Glutamate was the signature residue of this site, recurring along the helices of a hemerythrin-like domain-containing protein from Penicillium among histidines, basic side chains and small nonpolar patches. The binder was a nanobody, numbered here sequentially along its chain, as is the target. All structures and effects on binding came from computation, and none was measured.

Target sequence: MSIKNYLNLCLEFCENLETRHKIEETRIFPYLATRMPAFANQDQLIQQHEVIHKGLERFESHVRNCLRGNTDLRWNEIKDILDALGTTLWEHLDDEVKELGAEQTRKYWSKKDMSRIPM

Starting nanobody: DVQLVESGGGLVQAGGSLGLSCAASGTISGVLYQGWYRQAPGKQREMVATSIVNQPTLYADSAKGRFTISRDNAKNTVYLQMNSLKPEDTAVYYCNYMESRRRGNQQLYWGQGTQVTVSS

This is the structural model for those sequences.
């Protein structure tokens, strides 16, 4: 894989994650909130998305500067950015697993209801 | 910045009706949804109704058939008509607005809340 191809995949990752978060905030979280109190208190989830978004902006900016030739590619800088982003992303995913695990899901939703979640 | 102004709360007898409104001050260019939430003493906040752009309206099970959310987009105002009120509907009711940002940086606004009390 060329460095240019790798950097373009990084941009695609950023776009895909931003799109996922927009769908969560506009469709998934409101639907889950109809029954689940954890999703009626959206401030924490949105704050986690905001932190992730800022990390993605930083990552995307660095990648684009590398693609334009404005800065050298430095793997330790990319790693540092991704490690900081990953900390928040893992915390967010852990919160989602806690609130959407089988026990919590069975408490509020039937199997039929789960097929209706907007995705 | 946007400020939300709620009105219409008060005391009502069981079986009665009450209409809430929430007007947003200023211009909102990218509303994604507007909703009503409530919190009774000692309970977690719960969603009551959410009006989502280009999607079916969502209602909590406790509100279906009794409550109706509506919007006046020209006035940036969301309404909640509450009918057949029960004592368990007693709570502080909050409106919210979700404003769209291009980069996924959504802005959530909350009102200060209005008290609804349903006496038996």
């Amino acid at each position: 894989m060329s460095i240019k191809n790798y950097l373009n995949l990084c941009l695609e990752f950023c776009e895909n994650l931003e799109t996922r978060h927009k769908i969560e905030e506009t469709r998934i979280f409101p639907y889950l909130a109809t029954r689940m109190p954890a999703f009626a208190n959206q401030d924490q989830l949105i704050q986690q998305h905001e932190v992730i978004h800022k990390g993605l902006e930083r990552f995307e900016s660095h990648v684009r500067n590398c693609l334009r030739g404005n800065t050298d590619l430095r793997w330790n800088e990319i790693k540092d950015i991704l490690d900081a982003l990953g900390t928040t992303l893992w915390e967010h995913l852990d919160d989602e697993v806690k609130e959407l695990g089988a026990e919590q899901t069975r408490k509020y939703w039937s199997k039929k209801d789960m097929s209706r979640i907007p995705m | 910045d946007v400020q939300l102004v709620e009105s219409g709360g008060g005391l009502v007898q069981a079986g009665g009706s009450l209409g809430l409104s929430c007007a947003a001050s200023g211009t909102i260019s990218g509303v994604l949804y507007q909703g009503w939430y409530r919190q009774a003493p000692g309970k977690q906040r719960e969603m009551v109704a959410t009006s989502i752009v280009n999607q079916p309206t969502l209602y909590a099970d406790s509100a279906k058939g009794r409550f109706t959310i509506s919007r006046d987009n020209a006035k940036n105002t969301v309404y909640l008509q509450m009918n057949s009120l029960k004592p368990e509907d007693t709570a502080v009711y909050y409106c919210n607005y979700m404003e769209s940002r291009r980069r996924g940086n959504q802005q959530l606004y909350w009102g200060q809340g209005t008290q609804v009390t349903v006496s038996s």

Each variant was built on and compared with the template, meaning the best design up to that point. Mutations always refer to the nanobody. The first template was the starting sequence, which could not be placed on the target with confidence.

L32T/T50R/S100F, one mutation in each CDR, was predicted to be damaging. It made position 32 smaller and more polar, put a charge at 50 and added a ring at 100. Neither template nor variant had a reliable binding mode, so contacts could not explain the decline.

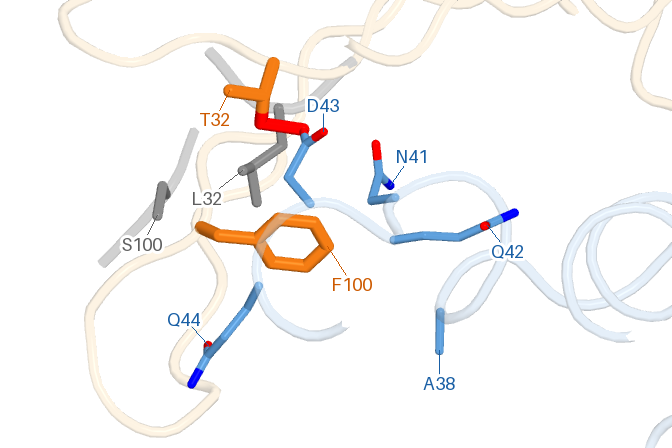
S100F and L32T near target N41, Q42 and D43, with the old binder laid onto the new pose; in the close-ups, old side chains are gray, new ones orange and target residues blue. The close-ups each come from a single predicted structure, whose polar contacts are dashed; only those that persist from model to model count as bonds in the text.

For Y33F/S100D/R103F/L108H, the predicted effect was damaging. The set removed a hydroxyl from CDR1 and shifted CDR3 toward negative charge. That might suit an acidic surface poorly, but the placement remained too uncertain to tell.

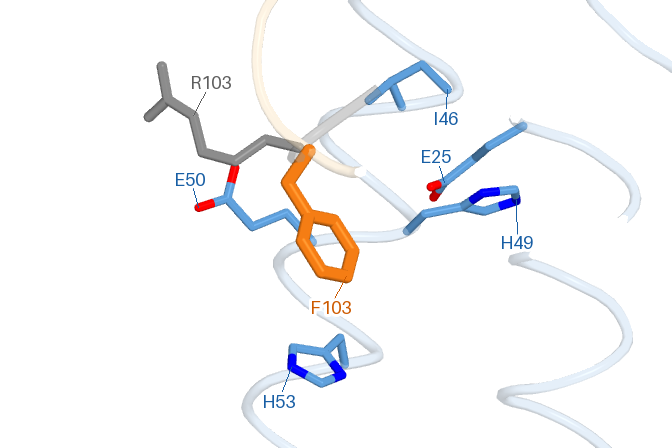
R103F with target E25, I46, E50 and H53, the old binder laid onto the new pose.

T50D/I52T/L58F, all in CDR2, was computed to be damaging as well. An acid, a small polar residue and an aromatic ring arrived together, and no dependable complex emerged in which to separate their effects.

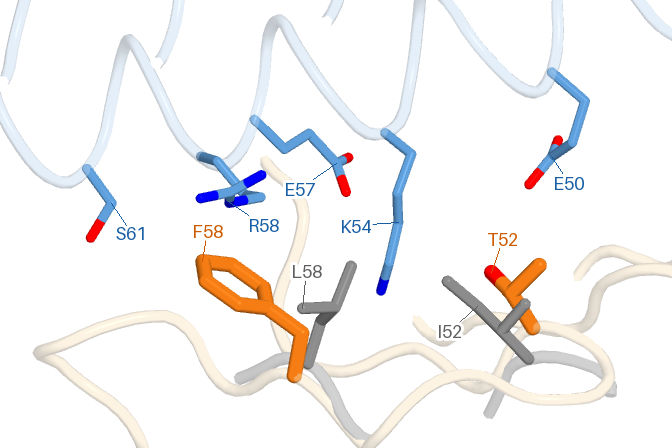
L58F and I52T with target K54, E57 and R58, the old binder laid onto the new pose.

The single CDR2 mutation Y59H was predicted to be damaging. Histidine offered a smaller, more polar ring, but with no trustworthy docking the reason for the loss stayed unknown.

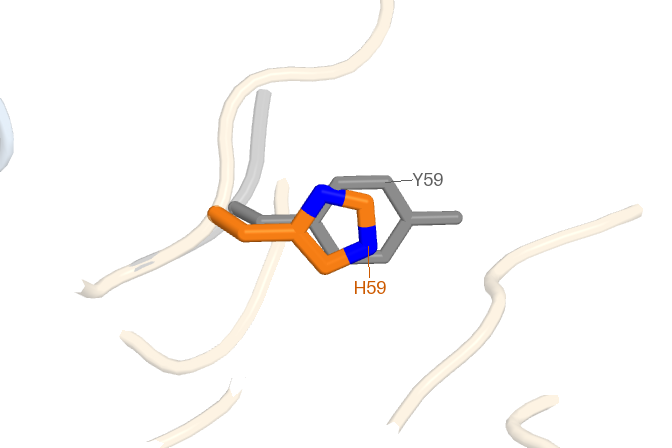
Y59H, with the old binder laid onto the new pose and no target residue near enough to draw.

Y33W, in CDR1, was predicted to be advantageous. The nanobody now had a defined position, with W33 hydrogen-bonded to the backbone of target E25 and resting against target T26, P30 and Q42. Tryptophan combines a broad nonpolar face with an NH donor, which plausibly suited a patch offering both a proline ring and an accessible backbone. This variant became the template.

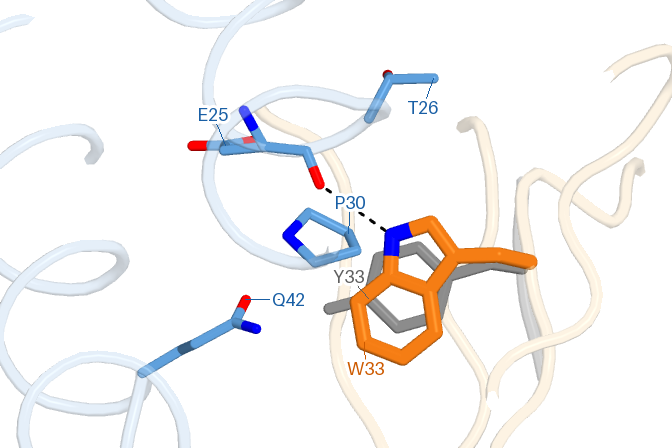
Y33W with target E25, T26, P30 and Q42.

At the same position, W33S was predicted to be severely damaging, and the complex could no longer be placed reliably. Serine can form hydrogen bonds, but it was probably too short to reach the backbone of target E25 or to cover target T26 and P30.

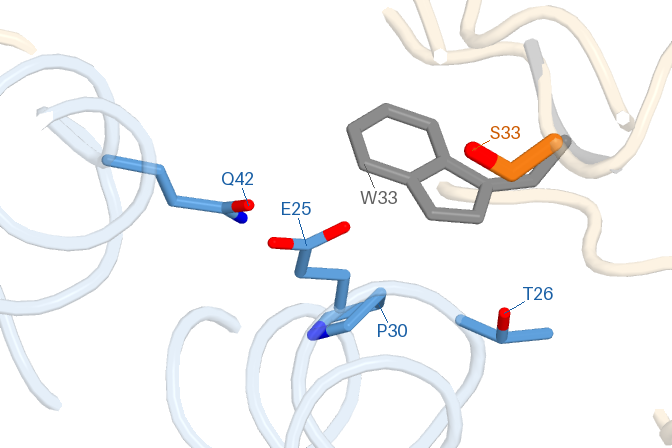
W33S laid onto the earlier design's pose, with target E25, T26, P30 and Q42.

W33Y/G104F/N105K/Q106R was predicted to be tolerated, with no clear net change. Y33 still lay against target T26 and P30, but its hydrogen bond went to target Q42. In CDR3, F104 met target E15, E18 and T19, whereas glycine had only grazed target H53. R106 traded the glutamine's hydrogen bonds to target E25 and T26 for a salt bridge with E25, and binder R103 paired with target E15. K105, however, lost the asparagine's bond to the backbone of target H49. Gains and losses may have cancelled, and the template was kept.

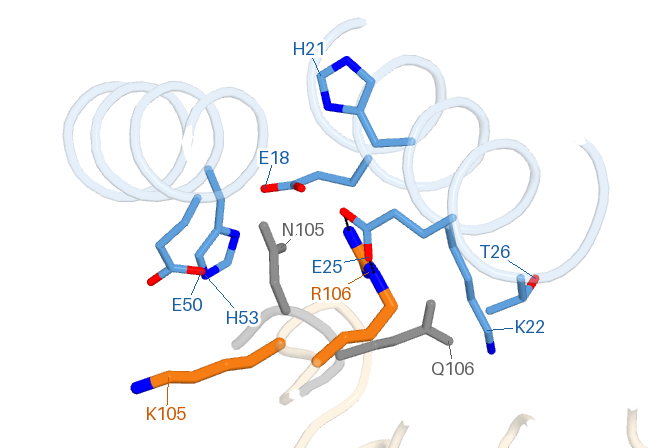
Q106R and N105K with target K22, E25, T26, E50 and H53.

The prediction for M98L, at the base of CDR3, was advantageous. Methionine had only brushed target E25, Q42 and I46, while leucine settled against E25. Binder Y37 and L108 gained contact with target Q42, and L108 also with target D43, although binder N105 lost its bond to target H49. The shorter, branched side chain may have let this face of the nanobody sit more snugly. L98 was carried forward.

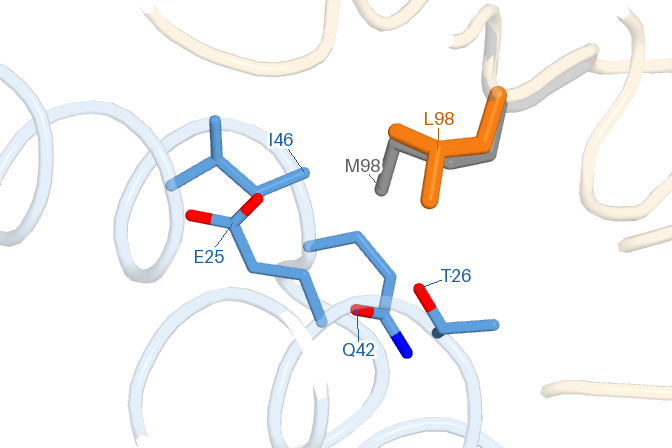
M98L with target E25, T26, Q42 and I46.

On this template, W33Y alone was predicted to be severely damaging. Tryptophan had bonded to the backbone of target E25 and T26 and covered target P30 and Q42, and with tyrosine no credible binding mode remained. Tyrosine had been tolerated earlier alongside CDR3 mutations, which suggests that without such support the interface leaned heavily on the indole.

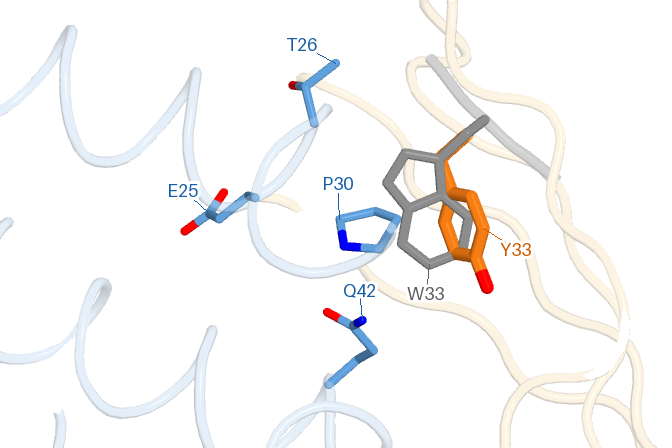
W33Y laid onto the earlier design's pose, with target E25, T26, P30 and Q42.

G104Y by itself was computed to be damaging. The ring reached target E18 and H53, where glycine had made only a glancing contact with target K22. Elsewhere, binder W33 lost its bond to the backbone of target T26, and both W33 and Y37 lost contact with target Q42. Accommodating the ring in this version of CDR3 may have pulled the rest of the nanobody out of position.

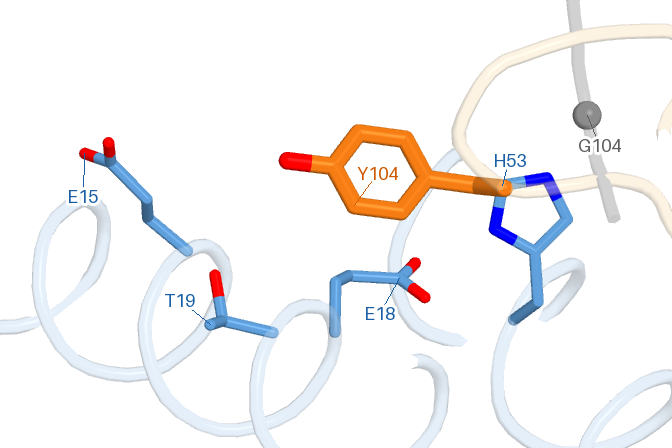
G104Y with target E15, E18, T19 and H53.

R103K/G104Y/Q106R was predicted to be advantageous. Y104 now lay across target E18, H53, L56, E57 and E60, hydrogen-bonding to E60 through its side chain and to H53 through its backbone. K103 formed salt bridges with target E15 and E60, where arginine had made no lasting contact, though it also came near the like charge of target R64. R106 replaced the glutamine's hydrogen bonds with salt bridges to target E18 and E25, and its backbone bonded to target E50. Binder R102 also paired with target E57, while W33 lost touch with target T26.

The tyrosine that had been damaging alone thus belonged to a favorable set, perhaps because its basic neighbors held the loop against the glutamates and seated the ring between helices. No single mutation could take the credit, and all three entered the template.

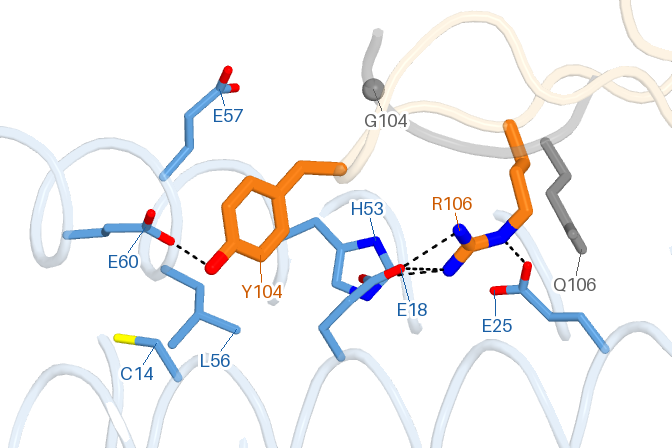
Q106R and G104Y with target E18, E25, H53, L56, E57 and E60.

For W33Y/Q55W/S100Q/N105H, the computed effect was advantageous. Y33 gave up the backbone bond to target E25 and the contact with target P30, instead touching target T26 and bonding to Q42. In CDR2, W55 lay against target R27 and P118, where glutamine had scarcely reached R27. Arginine and proline both offer good surfaces for an indole. H105 kept the hydrogen bond to target E50 and fitted more closely against it, while Q100 only skimmed target E18 and K22. A better anchored CDR3 may have made W33 dispensable, although the four mutations were not separated. This became the template.

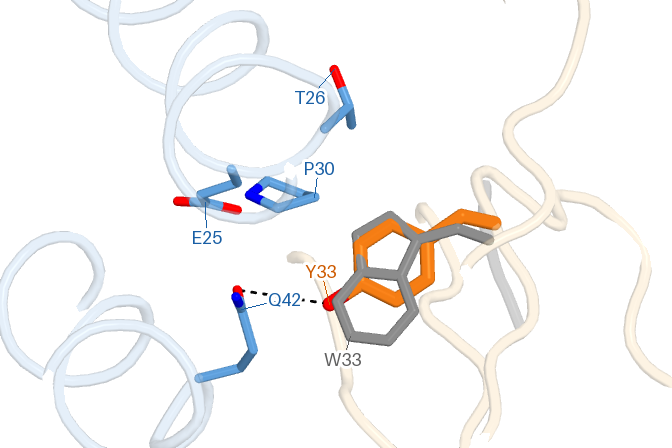
W33Y with target E25, T26, P30 and Q42.

Y104E was predicted to be damaging. Glutamate still touched target E18 and H53, but it lost the tyrosine's reach to target L56, E57 and E60 and put a negative charge beside E18. The salt bridges from binder R102 to target E57 and from binder K103 to target E15 also disappeared. Repulsion and the loss of the ring probably both contributed.

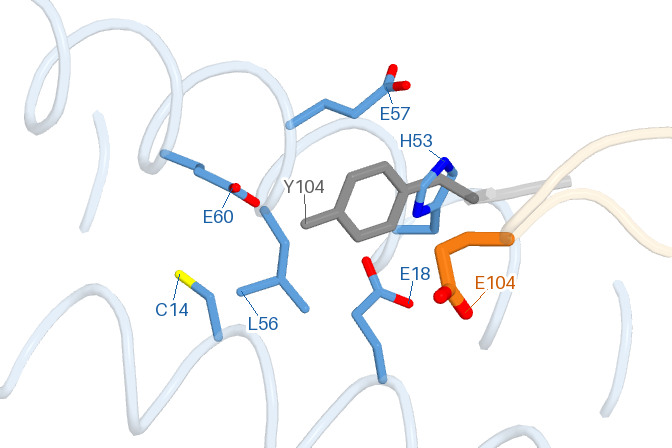
Y104E with target E18, H53, L56, E57 and E60.

The CDR3 set L98W/K103T/Y104F was predicted to be severely damaging, leaving no dependable model of the complex. Threonine removed the charge that had paired with target E15 and E60, phenylalanine lacked the hydroxyl that had bonded to E60, and tryptophan may have crowded the space near target E25 and I46. The blame could not be divided among them.

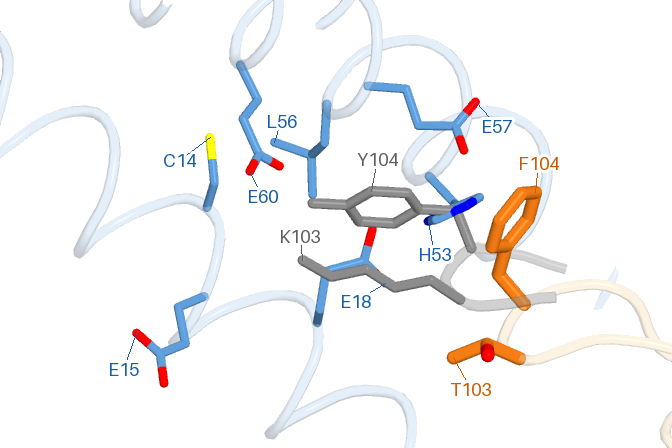
Y104F and K103T with target E15, E18, H53 and E60.

Y33R/N54D/K103R/Y104F was computed to be tolerated, leaving the template in place. F104 kept the tyrosine's packing and its backbone bond to target H53, without the bond to target E60, and R103 preserved the salt bridges to target E15 and E60. R33 was long enough to bond to the backbone of target E25 and lie along target T26 and P30, while still bonding to Q42. D54 stayed clear of the target. Since phenylalanine was acceptable here, the previous collapse more likely involved L98W or K103T.

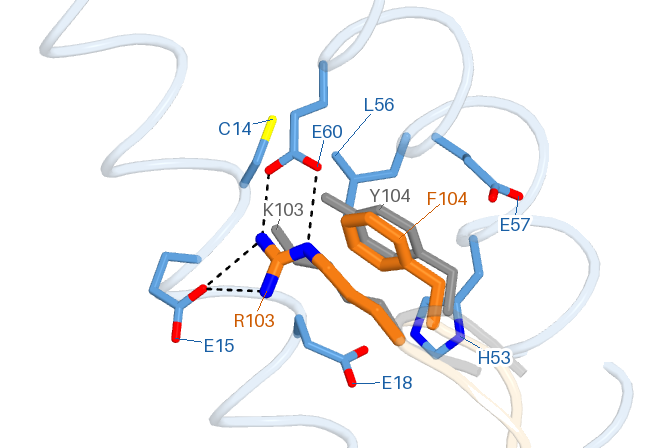
Y104F and K103R with target E15, E18, H53, L56 and E60.

With L32Y/H105R/R106F/L108P, the predicted effect was severely damaging, and the binding mode became uncertain. In the template, L32 had rested on target K22 and T26, H105 had bonded to target E50, R106 had paired with target E18 and E25, and L108 had covered target Q42, D43 and I46. Phenylalanine cannot form salt bridges, and proline may have distorted the loop, but neither was tested alone.

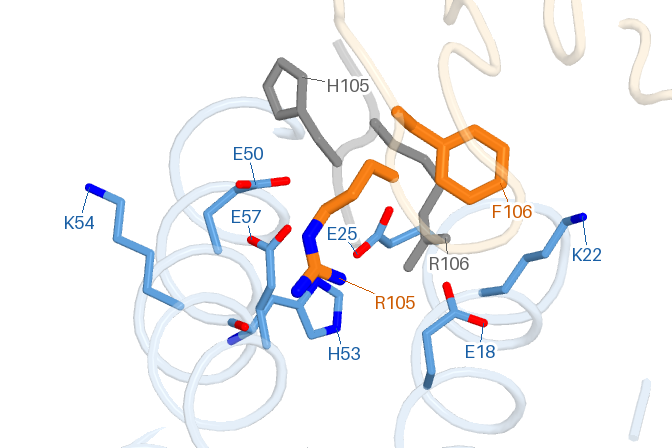
R106F and H105R laid onto the earlier design's pose, with target E18, K22, E25 and E50.

Y59K was predicted to be tolerated, with essentially no change. Tyrosine and lysine alike only grazed target T34, so this CDR2 position seemed peripheral in this pose. The template kept Y59.

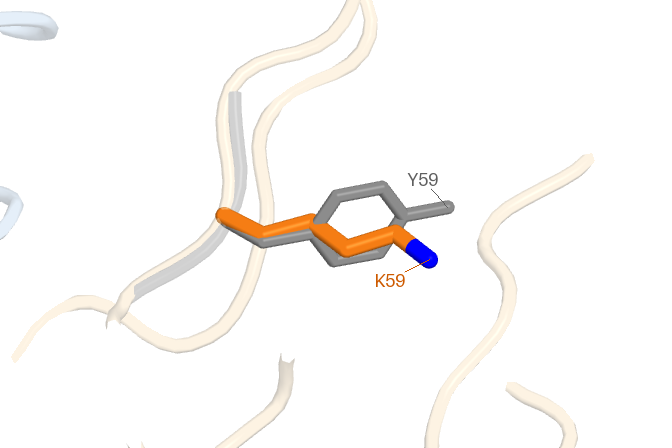
Y59K, with no target residue near enough to draw.

For Y104W, the prediction was neutral: the mutation was tolerated but not adopted. Tryptophan reproduced the tyrosine's packing and its bonds to target H53 and E60, and extended to target C14. The site evidently had room for a larger ring, but the extra contact brought no computed benefit.

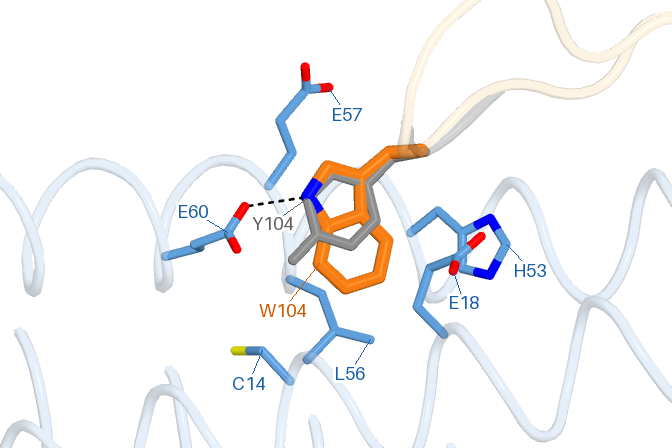
Y104W with target C14, E18, H53, L56, E57 and E60.

S29D/V31Y/N54D/L98F was predicted to be tolerated and did not displace the template. Binder positions 29, 31 and 54 made no lasting contact before or after. F98 pressed against target E25, T26 and I46, which leucine had only brushed in this template, and binder Y37 gained a bond to target Q42. Binder L32 lost contact with target K22, however, and R106 no longer lay as closely against target E25, which may have offset the gains.

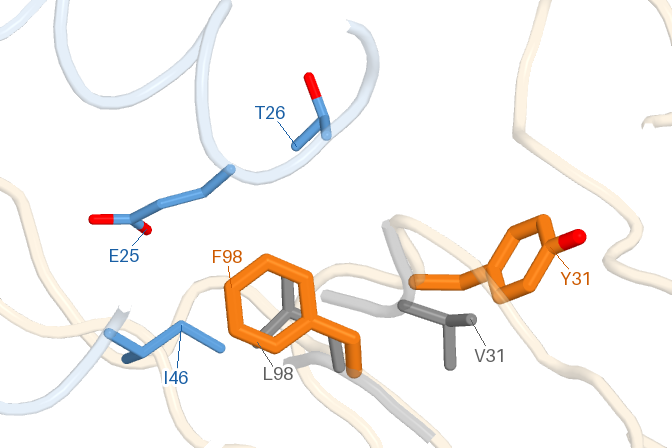
L98F and V31Y with target E25, T26 and I46.

The best design overall was the template formed by W33Y/Q55W/S100Q/N105H. It differed from the starting nanobody by Q55W/M98L/S100Q/R103K/G104Y/N105H/Q106R, position 33 having returned to tyrosine. It was predicted to bind far better than the start, with moderate confidence in the modelled interface.

Final nanobody: DVQLVESGGGLVQAGGSLGLSCAASGTISGVLYQGWYRQAPGKQREMVATSIVNWPTLYADSAKGRFTISRDNAKNTVYLQMNSLKPEDTAVYYCNYLEQRRKYHRQLYWGQGTQVTVSS

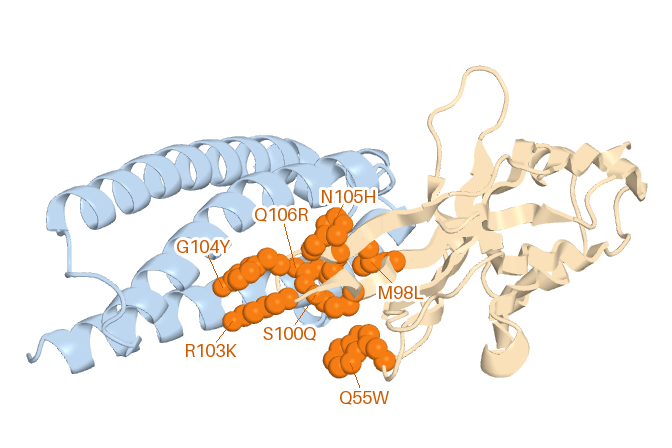
The whole final complex, with the target pale blue, the binder pale orange and side chains that differ from the start shown as orange spheres.

Above all, the predictions favored a basic CDR3 with an aromatic ring at its center. Binder R102 faced target E57, lysine or arginine at 103 faced target E15 and E60, and R106 faced target E18 and E25. Tyrosine, tryptophan or, in one combination, phenylalanine at 104 covered the surface around target H53 and L56, but the ring appeared useful only with suitable neighbors. Beside it, a hydrogen-bonding residue at 105 met target E50.

Around the patch at target T26, P30 and Q42, the predictions favored a large side chain able to donate a hydrogen bond at binder position 33: tryptophan while CDR3 was weakly engaged, with tyrosine or arginine acceptable later. Leucine was preferred to methionine at 98, and the best design placed W55 against target R27 and P118 and L108 against target I46. The framework added support, including a salt bridge from binder D61 to target R35, while binder positions 29, 31, 54 and 59 seemed permissive in the final pose. The predictions argued against serine at 33, an acid at 104, and combinations that stripped the positive charge from 103 or 106.